Mutating an antibody Fv against an HNH nuclease domain-containing protein

The target is an HNH nuclease domain-containing protein from Bacillota.

Target sequence: MFDYYHRKWKKKQKHILRLDKYKDRVAAMYGRTEEATTVHHIYPAEEYPEYAWCDWNLISVSQGSHNKLENRKTGELTVLGRQLMDITIPGRDWRNKA

Starting Fv, numbered sequentially along each chain (H: heavy, L: light, no prefix for target residues): VH: DVQLQESGPSLVKPSQTLSLTCSVTGDSIRNGRWSWIRKFPGNRLEYMGYVLGNGFTDYNPSLKSRISITRDTSKNQYYLDLNSVTTEDTATYYCANDSKGYWGQGTLVTVSA VL: DIVLTQSPATLSVTPGNSVSLSCRASQSVSSYLHWYQQKSHESPRLLIKAASKLMSGIPSRFSGSGSGTDFTLSINSVETEDFGMYFCQQIVTEPRTFGGGTKLEIK

Computed backbone of the complex, before any changes:
């Protein structure tokens, strides 16, 4: 359903990484500084296609953090991934503190 | 094996509030989006709105001033309140997780004096 | 709102023949379109999700195709159990919307 290989998604992914200054925003929640290499859908794109392109639903992560949020075999959210989704309010700009 | 079941009154008087409950078994409403959808006489379907497990809601603008959707994760239930009903609100009401294809059996609610 | 226009409104067919049902969207929904069957006094049954993905338990004579604005549900060799209403639904733009339906009936 969601095409992670589409040219438009690659551009969006780069935009999000730049917004996050190429830092793993999940690792930062635990006080660690790690470089982000990919972008994670907080609300999964297949279940929430309406959120798939929204900046508030996209978060820069390292592969290590990504593996903690999503099960590689099934693509389902882990407990940590669900906790992140639960605290994320649709439409709220969590990056903009002003 | 996920099942959704609507419950509530089948007859409501104009100007009153229509209140329905959806009971969900086989899945936790903490995950996914949980919707109310109605079917009017003449087979027109209208998406009314949804609630997420964290309580966030989004309503069809046509109903926004009259609709409230809430949930109780401890009971695994979610609810519809539609205020100030008229005869035009007569419809079969479904609860659904339509992203996954889960639908309740539907309940006919007639609004009549 | 995205308007989904289904055609024809009624389709009469002899069992054994094949049919195609159309759903046209007023703007692109990419591939985010569901197809439902609804028989009298039953809830909608999801046949096809995401334009072309056949749901588990749905007979293989059903198939879906299309993307963007033009979508087709095909039923190869219609059986008597297939008669009823068919709806499309877009799931990408709020509010989610449904087509007006196609009634599939015996000729």
């Amino acid at each position: 359903m969601f095409d992670y290989y589409h040219r438009k998604w690659k551009k969006k992914q780069k935009h999000i990484l730049r917004l996050d200054k190429y830092k793993d925003r999940v690792a930062a929640m635990y006080g660690r500084t790690e470089e982000a290499t990919t972008v994670h859908h907080i609300y999964p794109a297949e279940e929430y296609p309406e959120y798939a392109w929204c900046d508030w639903n996209l978060i820069s992560v390292s592969q290590g953090s990504h593996n903690k949020l999503e099960n590689r075999k099934t693509g389902e959210l882990t407990v940590l991934g669900r906790q992140l989704m639960d605290i994320t309010i649709p439409g709220r700009d969590w990056r903009n503190k002003a | 094996d996920v099942q959704l079941q609507e419950s509530g009154p089948s007859l409501v008087k104009p100007s009153q509030t229509l209140s329905l409950t959806c009971s969900v078994t086989g899945d936790s409403i903490r995950n996914g989006r949980w919707s109310w959808i109605r079917k009017f006489p003449g087979n027109r379907l209208e998406y009314m709105g949804y609630v997420l497990g964290n309580g966030f809601t989004d309503y069809n603008p046509s109903l926004k001033s009259r609709i409230s959707i809430t949930r109780d994760t401890s009971k695994n239930q979610y609810y519809l309140d539609l205020n100030s009903v008229t005869t035009e609100d007569t419809a079969t009401y479904y609860c659904a997780n339509d992203s996954k294809g889960y639908w309740g059996q539907g309940t006919l609610v007639t609004v009549s004096a | 709102d995205i308007v989904l226009t289904q055609s024809p409104a009624t389709l009469s067919v002899t069992p054994g023949n094949s049919v195609s049902l159309s759903c046209r969207a007023s703007q692109s929904v990419s591939s985010y379109l569901h197809w439902y069957q609804q028989k009298s006094h039953e809830s909608p049954r999801l046949l096809i999700k995401a334009a072309s993905k056949l749901m588990s338990g749905i007979p293989s004579r059903f198939s879906g195709s299309g993307s963007g604005t033009d979508f087709t549900l095909s039923i190869n060799s219609v059986e008597t159990e297939d008669f009823g209403m068919y709806f499309c639904q877009q799931i990408v733009t709020e509010p989610r919307t449904f087509g007006g339906g196609t009634k599939l009936e015996i000729k």

Every structure and outcome here reflects a prediction model's view of the interface, not a laboratory measurement.

Q: L:Tyr32 in CDR-L1 rests against target Pro49. In the computational model, does L:p.Tyr32Leu tighten or loosen the complex?

A: It loosens the modelled complex, and the starting design remains the running best. The mutant cannot be placed reliably. A flat aromatic ring probably suits proline better than a branched side chain does.

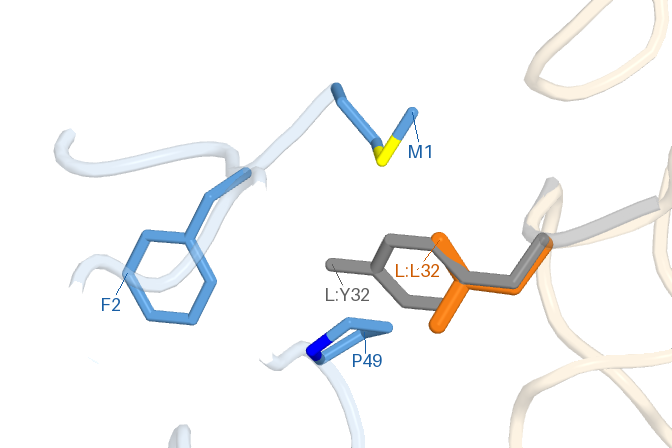
L:p.Tyr32Leu is laid onto the earlier pose near Met1, Phe2 and Pro49, with the old side chain gray, the new one orange and target residues blue. Each close-up shows one of several predicted models, with close polar atoms joined by dashes; the text follows the consensus of the predictions, so the two can differ.

Q: H:Asn54 in CDR-H2 lies against Asp86 and hydrogen-bonds to its backbone and to Tyr43. Is H:p.Asn54Gly expected to increase affinity?

A: No, a large decrease is expected, and no dependable pose emerges. Glycine has no side chain, so losing the amide's hydrogen bonds is the likely cause.

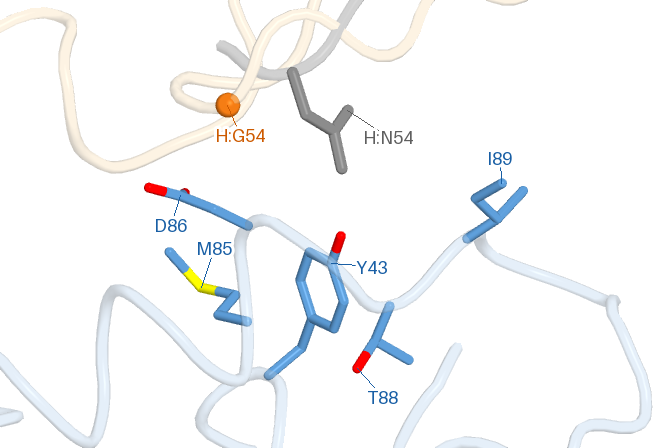
H:p.Asn54Gly is shown with target Tyr43, Met85, Asp86, Thr88 and Ile89.

Q: H:Gly32 in CDR-H1 only grazes Glu47 and Tyr48. What does H:p.Gly32Pro do to the predicted interaction?

A: It loosens it greatly, leaving the binding geometry uncertain. The loop may need glycine's small size or backbone freedom, and proline offers neither.

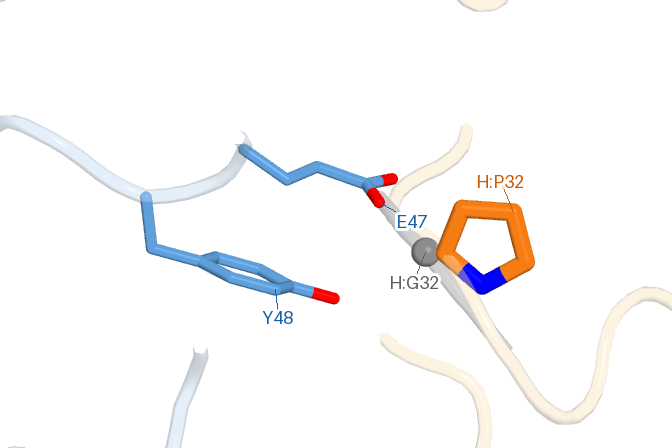
H:p.Gly32Pro appears beside target Glu47 and Tyr48.

Q: H:Leu52 in CDR-H2 nestles against Tyr43 and Pro90. If the binder carried H:p.Leu52Ile, would its predicted binding get stronger?

A: No, it would weaken sharply, with no convincing placement in the model. Isoleucine is also hydrophobic but branches nearer the backbone, which suggests that shape matters here.

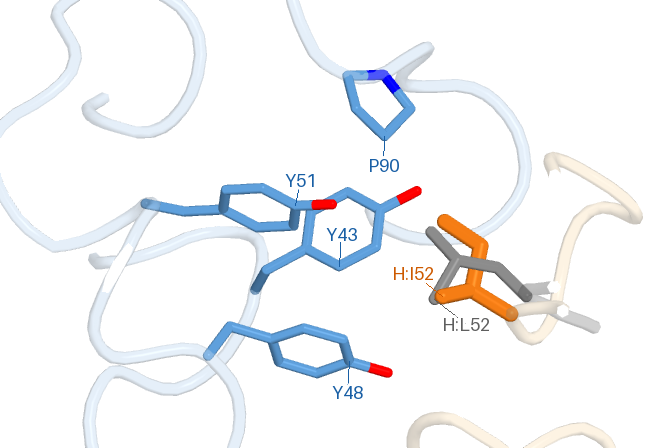
H:p.Leu52Ile is drawn with target Tyr43, Tyr48, Tyr51 and Pro90.

Q: H:Lys100 in CDR-H3 makes marginal contact with Glu47. In the model, does H:p.Lys100Tyr tighten or loosen the complex?

A: It loosens the modelled complex greatly, and the pose is unresolved. So faint a contact explains little, though a positive charge may help near this acidic loop, or the ring may not fit.

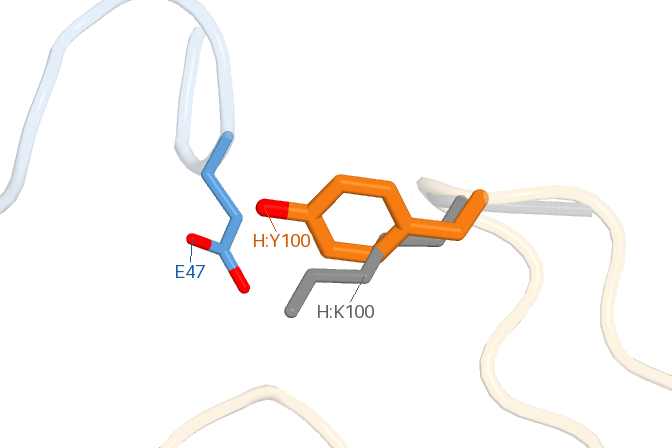
H:p.Lys100Tyr is laid onto the earlier pose beside target Glu47.

Q: H:Phe56 in CDR-H2 sits against Pro90. Is H:p.Phe56Trp expected to increase affinity?

A: No, a steep drop is expected, and the model finds no reliable arrangement. Tryptophan is still aromatic, so its larger ring system probably fits poorly.

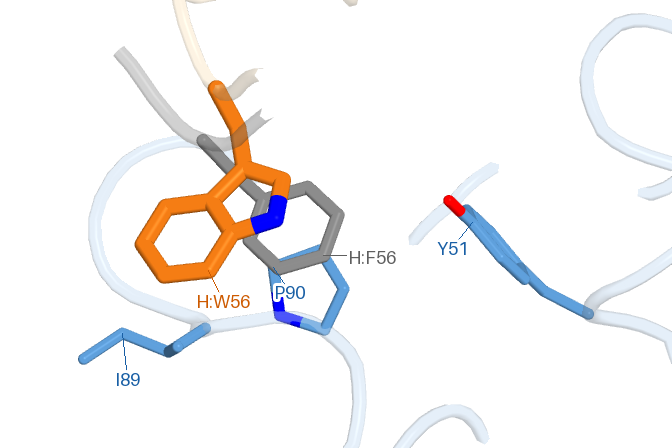
H:p.Phe56Trp is shown with target Tyr51, Ile89 and Pro90.

Q: H:Arg33 in CDR-H1 forms a salt bridge with Glu50. What does H:p.Arg33Tyr do to the predicted interaction?

A: It loosens it severely, so the starting design is still the running best. The mutant's placement is uncertain, plausibly because neutral tyrosine cannot replace the charge pairing.

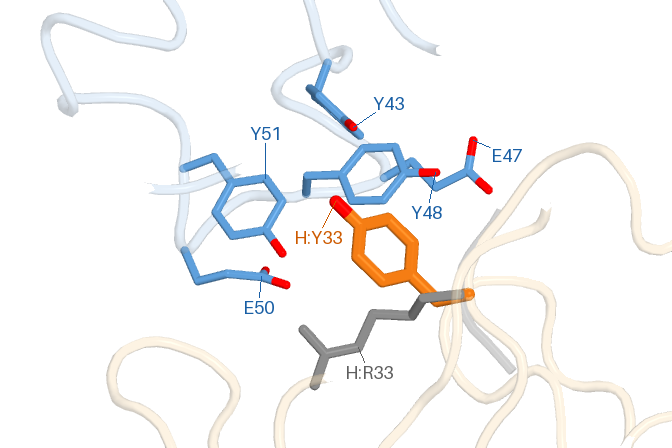
H:p.Arg33Tyr is laid onto the earlier pose among target Tyr43, Glu47, Tyr48, Glu50 and Tyr51.

Q: L:Glu94 in CDR-L3 lies close to Glu50, which is also negative. If the binder carried L:p.Glu94Asp, would its predicted binding get stronger?

A: No, it would stay about the same, and the mutation is not kept. Aspartate is shorter but still puts a negative charge near Glu50, which may explain why little changes. Elsewhere, H:Asn31 loses its hydrogen bond to Arg82.

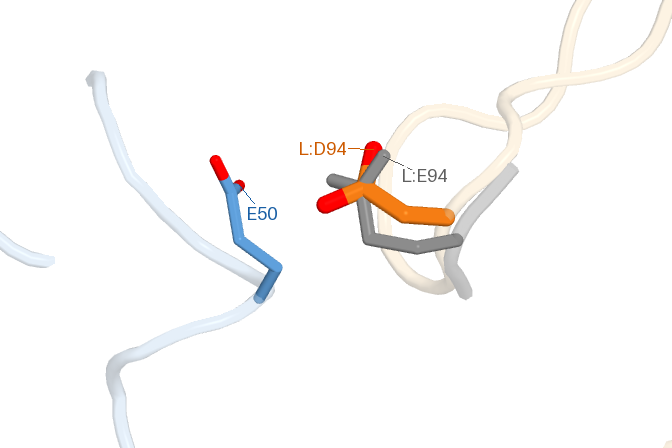
L:p.Glu94Asp appears beside target Glu50.

Q: H:Ser99 in CDR-H3 just brushes Glu47. In the model, does H:p.Ser99Asn tighten or loosen the complex?

A: It tightens the modelled complex, and this mutant becomes the running best. The asparagine hydrogen-bonds to Glu50 and the Glu47 backbone and leans on Pro49. Its longer side chain apparently reaches partners that serine cannot.

The pose also shifts. H:Leu52 trades Pro90 for Tyr48, H:Arg30 approaches the similarly charged Arg82, H:Asn54 loses its bond to the Asp86 backbone, and L:Tyr32 leaves Pro49.

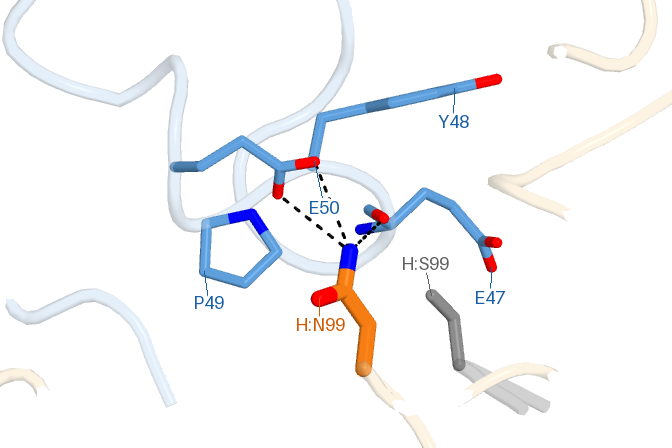
H:p.Ser99Asn is drawn with target Glu47, Tyr48, Pro49 and Glu50.

Q: H:Phe56 now rests on both Ile89 and Pro90. Is H:p.Phe56Lys expected to increase affinity?

A: No, a large decrease is expected, with no trustworthy pose. Charged lysine is a poor partner for these nonpolar residues. Together with the tryptophan result, this suggests a need for both hydrophobicity and a particular size.

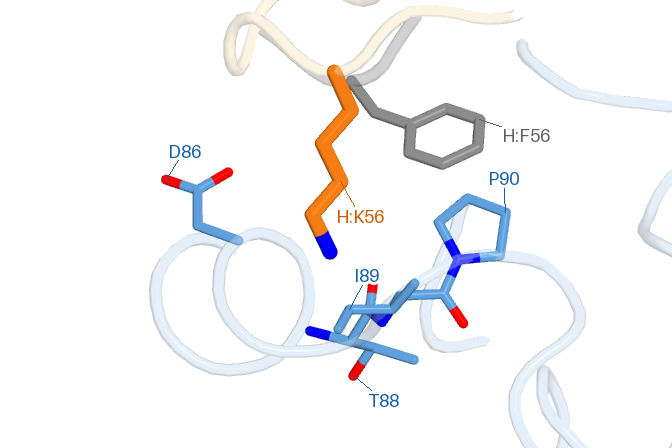
H:p.Phe56Lys is laid onto the earlier pose near target Asp86, Thr88, Ile89 and Pro90.

Q: H:Leu52 contacts Tyr43 and Tyr48 in the running best. What does H:p.Leu52Thr do to the predicted interaction?

A: It loosens it greatly. The binder shifts, and threonine keeps Tyr48 but loses Tyr43. Like isoleucine, it branches near the backbone, so both results point to leucine's shape and reach.

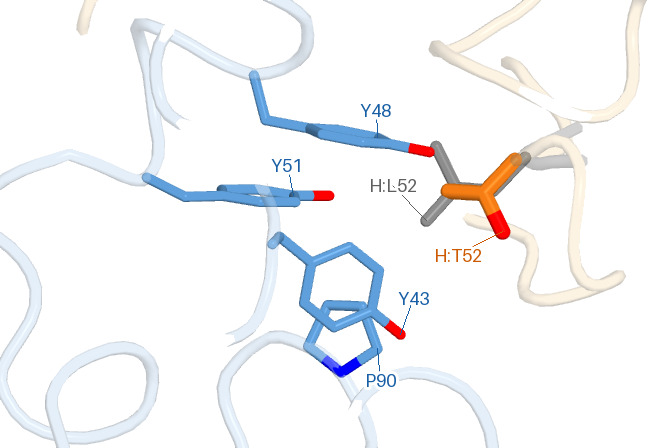
H:p.Leu52Thr is shown with target Tyr43, Tyr48, Tyr51 and Pro90.

Q: The backbone of H:Gly32 now hydrogen-bonds to Tyr48. If the binder carried H:p.Gly32Arg, would its predicted binding get stronger?

A: No, it would weaken instead. The pose moves, and arginine only skims Glu47 and Tyr48. L:Tyr32 regains Pro49 and H:Arg30 moves away from Arg82, but the backbone bond is gone, as is the bond from H:Asn31 to Arg82. As with proline, replacing glycine seems to disturb how this loop sits.

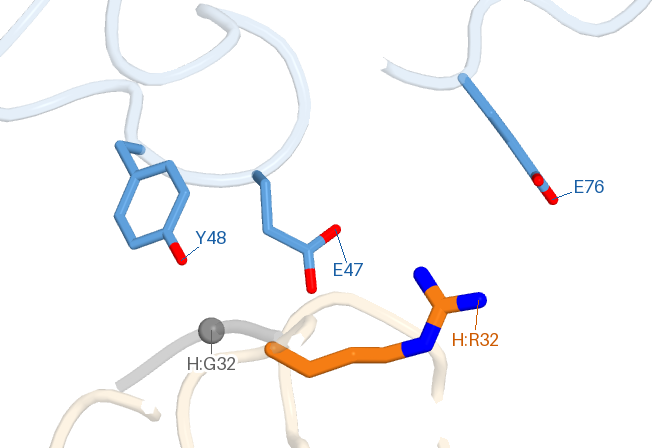
H:p.Gly32Arg appears with target Glu47, Tyr48 and Glu76.

Q: H:Asn31 in CDR-H1 hydrogen-bonds to Arg82. In the model, does H:p.Asn31Ser tighten or loosen the complex?

A: It tightens the modelled complex and joins H:p.Ser99Asn in the running best. Serine lies against Arg82 and hydrogen-bonds to Asp86. As the pose shifts, H:Leu52 returns from Tyr48 to Pro90, and H:Asn54 bonds to the backbones of Asp86 and Thr88. H:Arg30 no longer sits near Arg82, while H:Gly32 loses its bond to Tyr48. The smaller side chain may let both loops settle more comfortably.

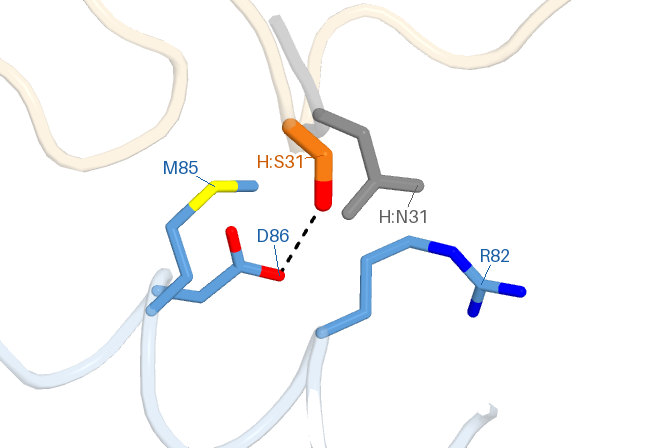
H:p.Asn31Ser is shown with target Arg82, Met85 and Asp86, the old binder laid onto the new pose.

Q: H:Asp58 in CDR-H2 has no consistent contact with the target. Is H:p.Asp58Ala expected to increase affinity?

A: Yes, an increase is expected, and the mutation is carried forward. Alanine makes no lasting contact either. Elsewhere, H:Arg33 gains packing against Tyr48 and L:Glu94 against Glu50, while L:Val92 leaves Pro49 and L:Ser31 loses a hydrogen bond to the Met1 backbone. These contacts do not clearly explain the gain, though removing a negative charge may ease repulsion from an acidic site.

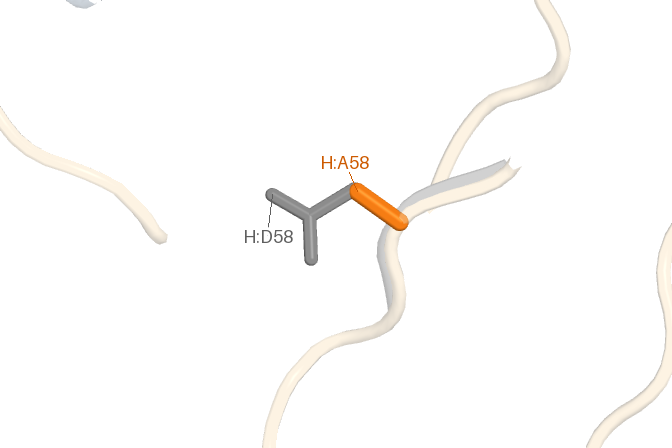
H:p.Asp58Ala is shown with no target residue close enough to draw.

Q: L:Glu94 now touches Glu50, with their like charges still close. What does L:p.Glu94Phe do to the predicted interaction?

A: Nothing notable; the modelled interaction holds, and the running best is unchanged. Phenylalanine hardly reaches Glu50, and L:Tyr32 gains a hydrogen bond to the Phe2 backbone. Lost packing may offset the relief from repulsion, or, as aspartate also suggests, this position may matter little.

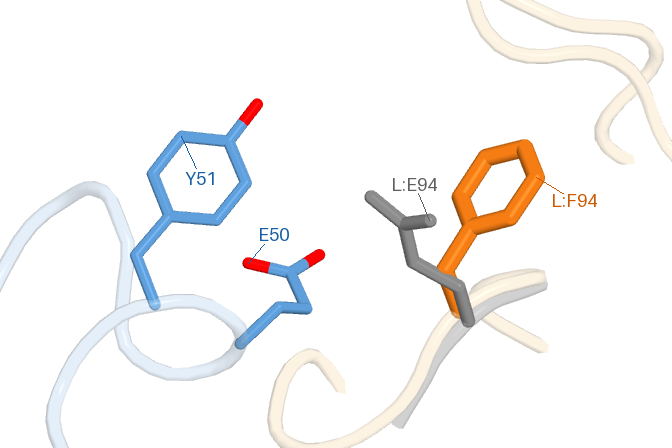
L:p.Glu94Phe is drawn with target Glu50 and Tyr51.

The overall best design carries H:p.Asn31Ser + H:p.Asp58Ala + H:p.Ser99Asn. It is predicted to bind far better than the starting design, and its interface is modelled with confidence.

Final sequence: VH: DVQLQESGPSLVKPSQTLSLTCSVTGDSIRSGRWSWIRKFPGNRLEYMGYVLGNGFTAYNPSLKSRISITRDTSKNQYYLDLNSVTTEDTATYYCANDNKGYWGQGTLVTVSA VL: DIVLTQSPATLSVTPGNSVSLSCRASQSVSSYLHWYQQKSHESPRLLIKAASKLMSGIPSRFSGSGSGTDFTLSINSVETEDFGMYFCQQIVTEPRTFGGGTKLEIK

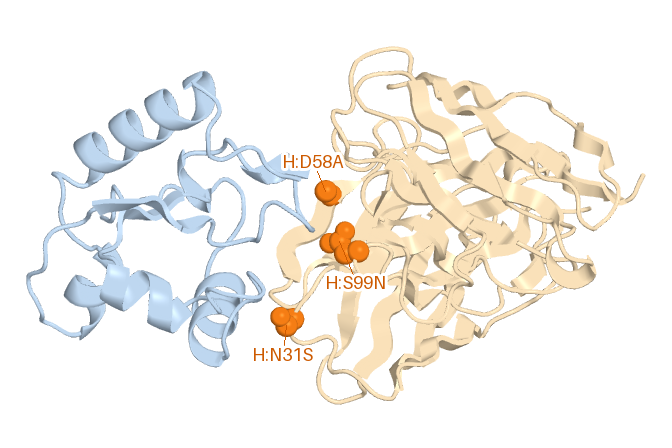
The final complex shows the target in pale blue and the binder in pale orange, with H:Ser31, H:Ala58 and H:Asn99 as orange spheres.

The predictions favor a binder that meets the target's Glu47 to Tyr51 stretch with positive charges and hydrogen bonds. H:Arg33 and L:Arg96 form salt bridges with Glu50, and H:Lys100 with Glu47. The amide of H:Asn99 bonds to the Glu47 backbone, H:Tyr50 bonds to Tyr51, and aromatic L:Tyr32 joins L:Ile91 in covering Pro49.

Around Tyr43 and the Arg82 to Pro90 segment, they favor a close fit: a small polar H:Ser31 for Arg82 and Asp86, the amide of H:Asn54 for Tyr43 and the target backbone, and hydrophobic H:Leu52 and H:Phe56 against Pro90. Alanine is preferred to aspartate at H:58, whereas L:94 tolerates both replacements tried.

The predictions argue against replacing H:Gly32, removing the amide of H:Asn54 or the ring of L:Tyr32, or exchanging H:Arg33 or H:Lys100 for tyrosine. At H:Leu52 and H:Phe56, they disfavor both polar replacements and seemingly conservative changes of shape.